# Design review: a minibinder against an ArsR-type helix-turn-helix protein

The target was an HTH arsR-type domain-containing protein from unclassified Armatimonadota, possibly one domain of it.

Target: MDEVFKALGDPTRLRIVRMLAENGEVCVCKIVDELGIGQPAVSHHIGKLKQTGLLHSRREGQWIHYSLNIEAFETRPLAFLGDIVSTARQHVGKVSAACCE

Starting design: MKSIYEVAAETMKRYSERKARQMVREFSPVDFGDDDEMLAEALHDWFMMNQGPEAAADISEAAKKWLAEKAAQ

The two are predicted to dock like this:
Amino acid sequence: MDEVFKALGDPTRLRIVRMLAENGEVCVCKIVDELGIGQPAVSHHIGKLKQTGLLHSRREGQWIHYSLNIEAFETRPLAFLGDIVSTARQHVGKVSAACCE
Amino acid sequence: MKSIYEVAAETMKRYSERKARQMVREFSPVDFGDDDEMLAEALHDWFMMNQGPEAAADISEAAKKWLAEKAAQ
């Protein structure tokens, strides 16, 4: 789980994720054009996201296309955060008994 | 054994020495760690963007051979 949040904990990778969410399936050249950074750096960021299972890749002809693995987002980071929020709401106003001594 | 970057540079030189130097400059500050598959994909995409499908096929074949050779060590 922490690897997923480490992968998302980068401004460039969050921009990539948002771009894929907004456009569906995108090739690396479009990502490079939008971000304005070098293609090897884009590919490095894509690799970090892929290693955690957050992206699908698909080769069609001579191009590789990337898209979000929506199921992975739903079952891992979103589910974790949803559980945290839900649990915290159940304990609003609760105070631990004593301070550490 | 040659690094995949040396193999890629040699492959691009068959098309353009200037682009081979550009490739080395652009990749040198980027660390792919042990993710050799992502590095091979990045090289394919770079060759595709900067030269074309024939060059991209050449680097994909060279990277495949390089990975097989590395695995045999």

The 73-residue binder started with its second helix against target P40, and the following loop against target H44 and Q51. Its third helix ran along the target helix carrying Q39 through K50, and reached target V28, V32 and the strand region from Q62 to Y66. All structures and binding outcomes here were computational estimates, and none was measured.

## The third helix and its flanks

The first candidate was D31E/E41S/A42M. Binder D31 and A42 had made backbone hydrogen bonds to target H44 and Q39, respectively, while binder E41 had contacted target K50, I64 and Y66. By the model, binding was about as likely as before, so the starting design stayed. The pose shifted, S41 found no stable partner, and M42 lay against target P40, S43 and H44, perhaps offsetting the losses.

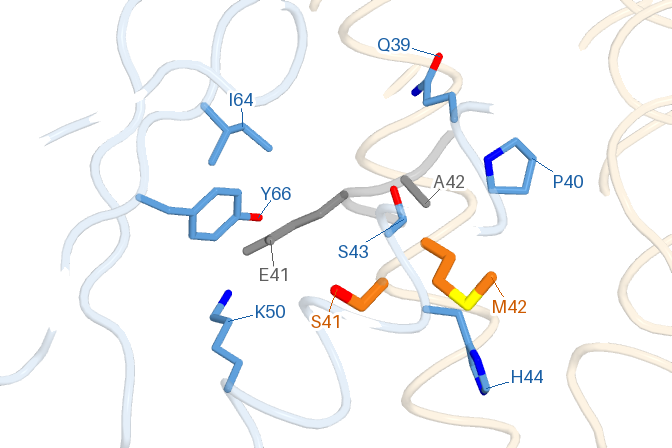
A42M and E41S near target Q39, S43, K50 and Y66, with old side chains gray, new ones orange and target residues blue. The close-ups each come from a single predicted structure, whose polar contacts are dashed; only those that persist from model to model count as bonds in the text.

H44Q replaced a binder histidine that only grazed target R59 and Q62. The model judged it far less likely to bind and could not place it reliably. Such slight original contacts did not explain the drop.

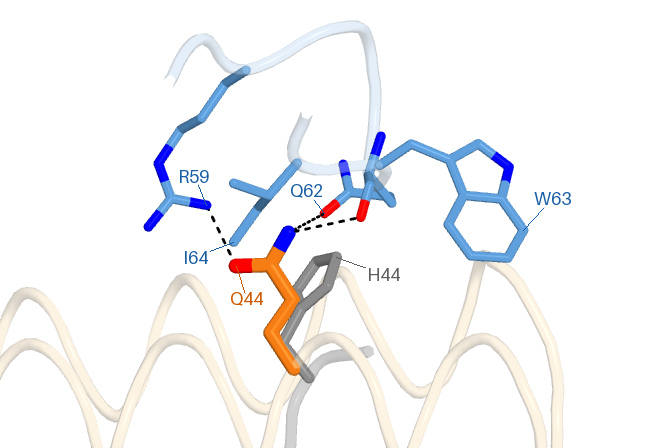
H44Q beside target R59, Q62, W63 and I64.

D31Y/F32S/E41L altered binder D31 at target H44, F32 on target S43 and H44, and E41 with its salt bridge to target K50. Predicted binding became far less likely, with no dependable pose. Removing an aromatic ring and a charge pair together may have cost too much.

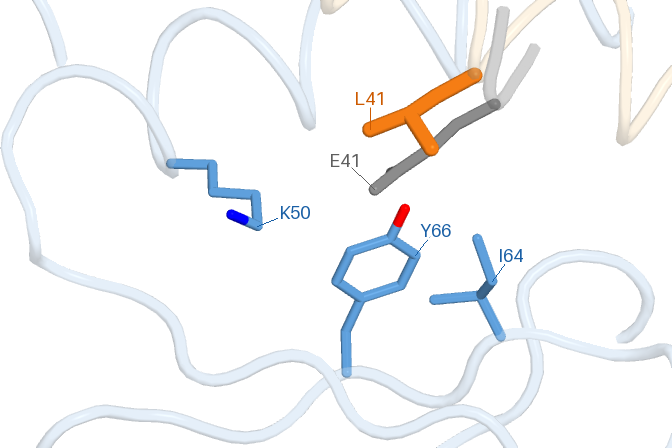
E41L beside target K50, I64 and Y66.

H44Q/D45N/P53E changed the histidine near target R59 and Q62, the aspartate on target V28 and the proline on target Q62. This candidate was far more likely to bind, by the model, and became the running best. Binder Q44 hydrogen-bonded to target Q62, including its backbone; N45 kept V28 and bonded to target Y66; and E53 still met Q62. Binder S60 also gained a bond to target R59. This polar network plausibly helped, but since H44Q alone had fared badly, any benefit from it depended on the accompanying changes.

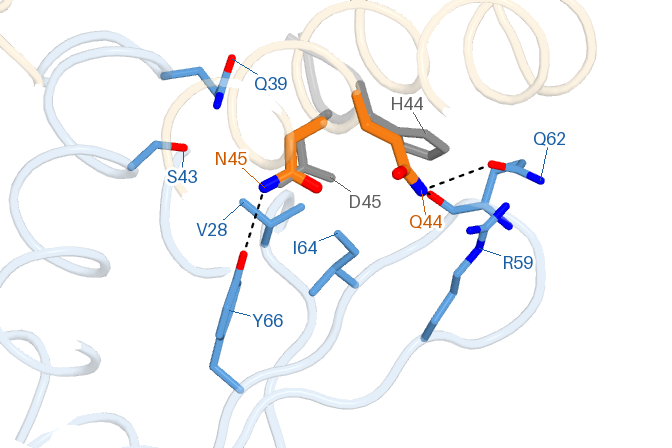
D45N and H44Q near target V28, R59, Q62 and Y66.

## Around target Q39 and P40

W46Y replaced a tryptophan that rested on target Q39 and P40 and made a backbone hydrogen bond to Q39. The modelled chance of binding fell sharply. Tyrosine touched both residues but lost the bond, and binder E26 and V30 came off P40. The larger indole may have helped seat the neighbouring loop.

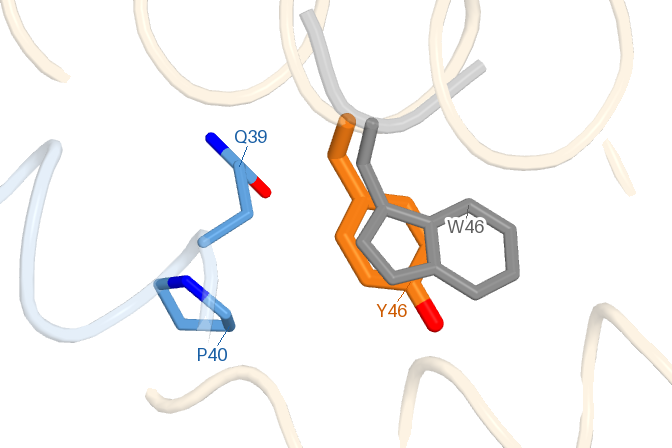
W46Y against target Q39 and P40.

In F32L/N45Q/E53L, the outgoing binder residues had touched target S43 and H44 (F32), V28 and Y66 (N45), and Q62 (E53). The model rated the combination much less likely to bind. L32 retained only target H44, Q45 exchanged Y66 for I64 and the Q62 backbone, and L53 stayed on Q62. The bond to target R59 from binder S60 also disappeared. No single change could be blamed.

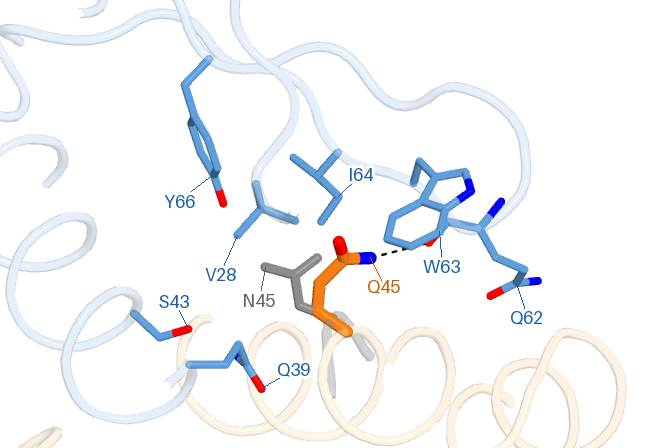
N45Q near target V28, Q62, I64 and Y66.

E26Y put a ring where glutamate had leaned on target P40. Binding became far less likely in the prediction. Tyrosine only brushed P40, and binder V30 lost target P40 and A41, suggesting that the bulk disturbed this edge.

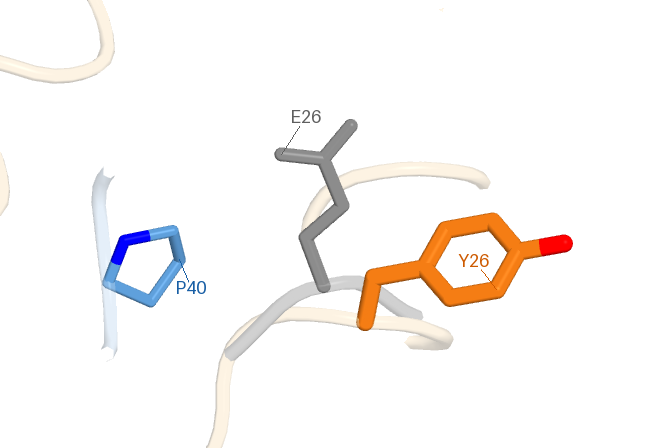
E26Y beside target P40.

M49L changed a methionine nestled among target C29, V32, Q39 and W63. The candidate was less likely to bind, by the model. Leucine kept all but V32, so methionine's longer, flexible chain probably filled this largely nonpolar patch better.

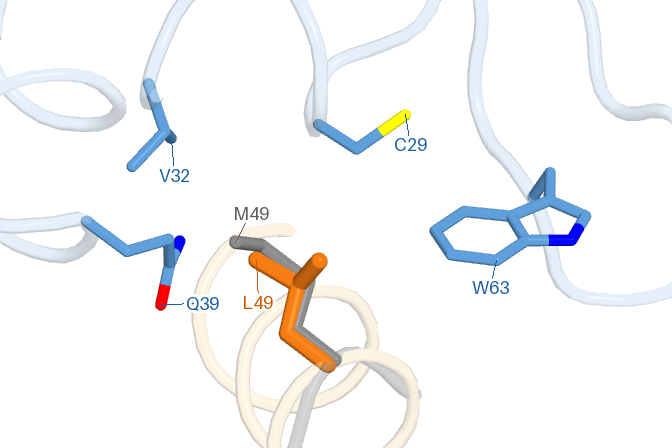
M49L among target C29, V32, Q39 and W63.

F27L/A42R/E53K altered binder contacts with target P40, Q39 and Q62, respectively. The model found binding far less likely and gave no trustworthy pose. Arginine might have crowded the interface, though the three effects could not be separated.

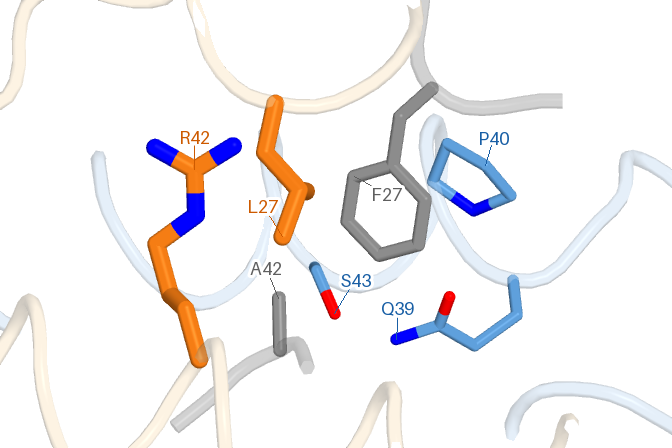
A42R and F27L near target Q39, P40 and S43.

N45Q/W46Y/Q51I changed binder N45 on target V28 and Y66, W46 on target Q39 and P40, and Q51, which had no lasting target contact. The predicted likelihood of binding dropped steeply. Q45 reached target Q62, W63 and I64, Y46 kept the backbone bond to Q39, and I51 remained without a partner. Binder E26 and V30 again left target P40, as with W46Y alone, pointing to the missing indole more than to that bond.

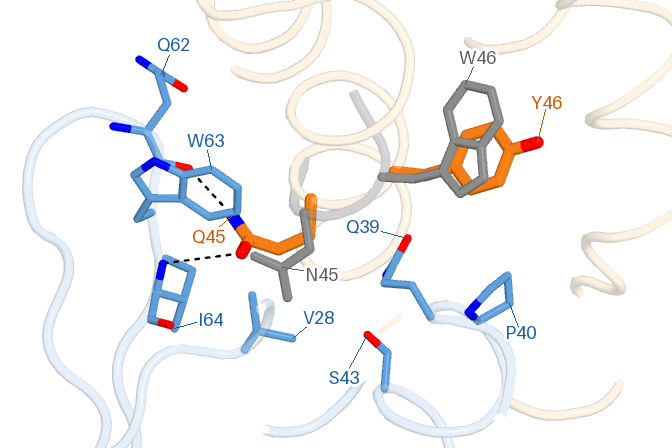
N45Q and W46Y near target V28, Q39, P40 and I64.

A42K lengthened the alanine whose backbone bonded to target Q39. By the model it was far less likely to bind, and no reliable placement emerged. Because methionine had been tolerated here in a combination, burying a positive charge seemed a likelier problem than length alone.

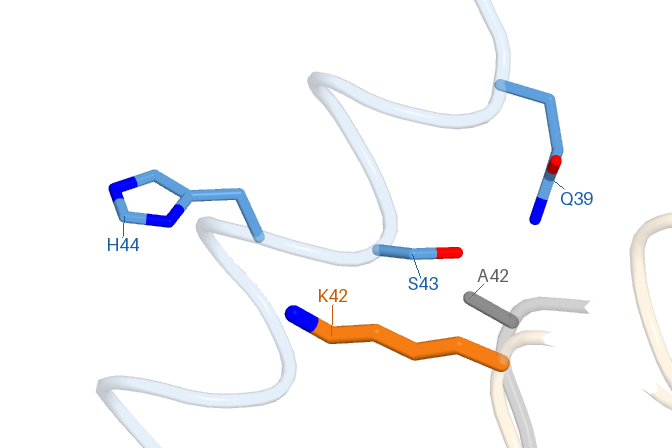
A42K near target Q39, S43 and H44.

## The second helix and adjoining loop

E26Q removed the charge from the glutamate on target P40. The modelled chance of binding was essentially unchanged, and the running best was kept. Glutamine only skimmed P40, suggesting that neither the charge nor close contact was essential.

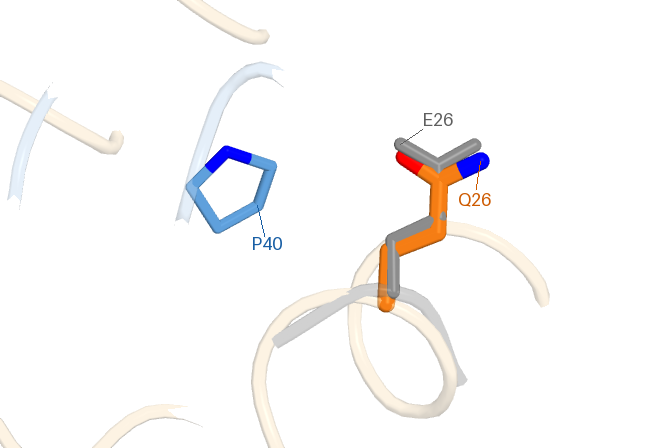
E26Q beside target P40.

E26K/D35H/M38Q changed binder E26 on target P40, D35 bonded to target Q51, and M38 on target S43, I46 and G47. This candidate came out far less likely to bind in the model. K26 hardly met P40, H35 preserved the Q51 bond, and Q38 contacted G47 and Q51 while losing S43 and I46. Losing methionine's nonpolar packing was one possible cause.

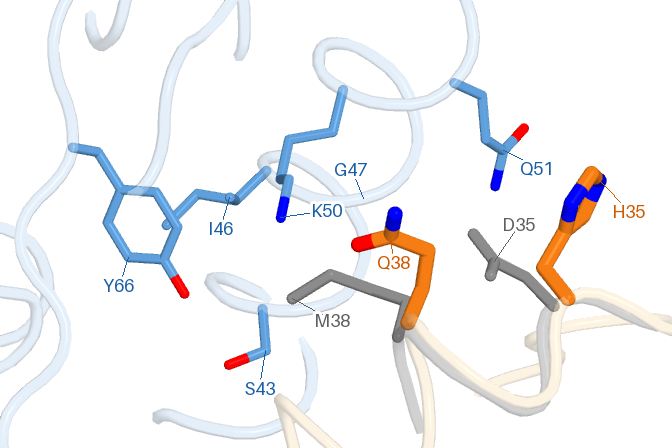
M38Q and D35H near target S43, I46, G47 and Q51.

F32R replaced the ring lying on target S43 and H44. The model considered binding less likely. Arginine made only glancing contact with target P40 and H44, and although binder D34 gained a bond to H44, D31 lost its own. The phenyl ring probably gave this loop a firmer seat.

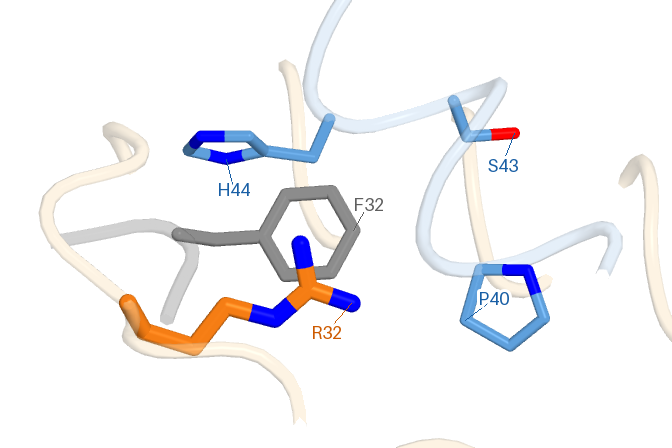
F32R near target P40, S43 and H44.

## The strands and the central helix

E41D shortened the glutamate that paired with target K50, bonded to Y66 and touched I64. Predicted binding was much less likely. Aspartate kept I64 but paired with target R59 instead, and binder N45 also lost its bond to Y66. The shorter acid apparently rearranged the network, although the earlier E41S combination suggested that glutamate could be spared in a shifted pose.

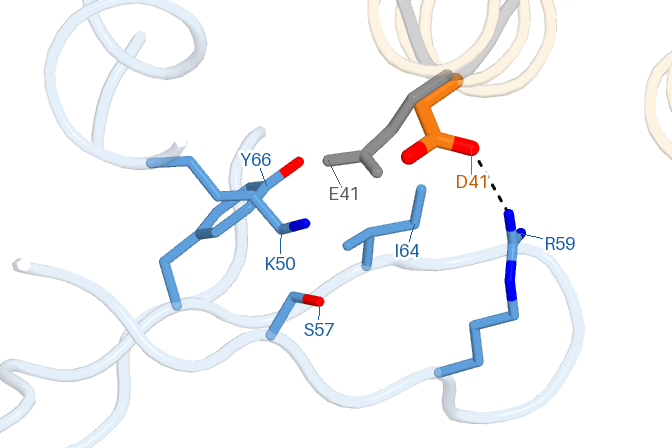
E41D among target K50, R59, I64 and Y66.

F27Q made the phenylalanine on target P40 polar. It left the design far less likely to bind, by the model. Glutamine held no consistent contact, and binder E26, V30 and D31 each lost an interaction. Packing between the phenyl and proline rings had probably anchored that end.

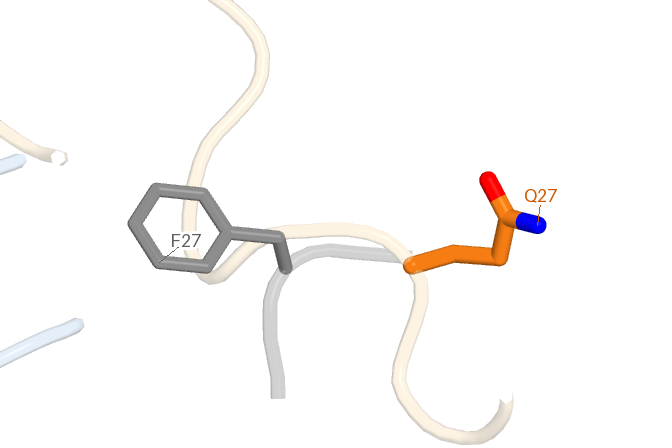
F27Q, with the earlier binder superimposed on the new pose.

M48F replaced the methionine on target Q62 and W63. The model put the chance of binding far lower. Phenylalanine touched the same pair, but binder S60 lost its bond to target R59. The rigid ring may have fitted poorly, though the contacts hardly explained so large a drop.

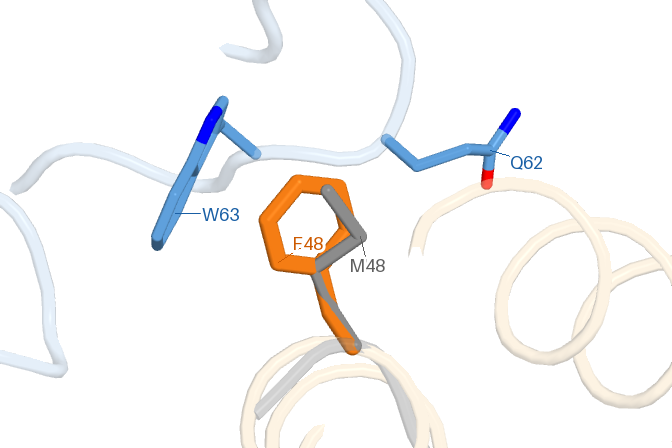
M48F against target Q62 and W63.

N45I changed the asparagine that touched target V28 and bonded to Y66. The candidate was more likely to bind, by the model, and became the running best. Isoleucine gave up that bond but packed against target V28, Q39 and I64, while binder D35 gained a salt bridge to target K48. A branched hydrocarbon probably suited the space between the target's valine and isoleucine better than an amide did.

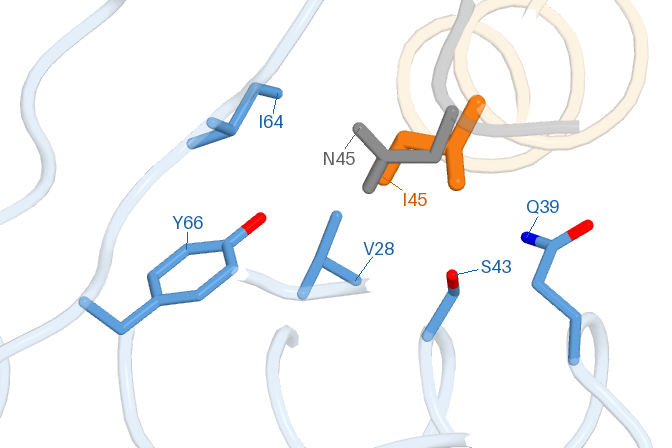
N45I among target V28, Q39, I64 and Y66.

## What the target favored

The best design overall carried H44Q/D45I/P53E relative to the start. By the model it was far more likely to bind than the starting design, with a confidently predicted interface.

Final design: MKSIYEVAAETMKRYSERKARQMVREFSPVDFGDDDEMLAEALQIWFMMNQGEEAAADISEAAKKWLAEKAAQ

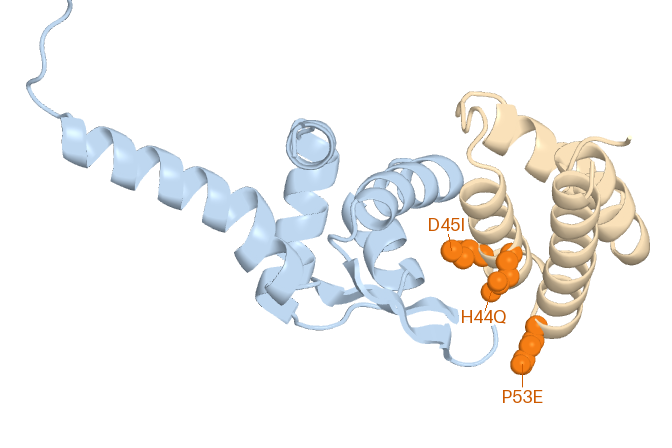
The final complex, with the target pale blue, the binder pale orange and side chains that differ from the start as orange spheres.

The predictions favored a nonpolar centre: binder I45 between target V28 and I64, and flexible methionines at binder 48 and 49 around target W63. They also favored aromatic support, with binder F27 on target P40, F32 on H44 and W46 on Q39. Binder M38 lay along the target helix, although its role was never isolated.

On the polar side, they favored a full-length glutamate at binder 41, reaching target K50, R59 and Y66. Glutamine at binder 44 bonded to target R59 and Q62, but was favored only alongside the changes at 45 and 53. Binder 26 tolerated glutamate or glutamine.

The predictions argued against positive charge at binder 32 or 42, tyrosine at 26 or 46, glutamine at 27, aspartate at 41, phenylalanine at 48 and leucine at 49. Even conservative changes were costly in the model, so shape and reach appeared to matter as much as chemical class.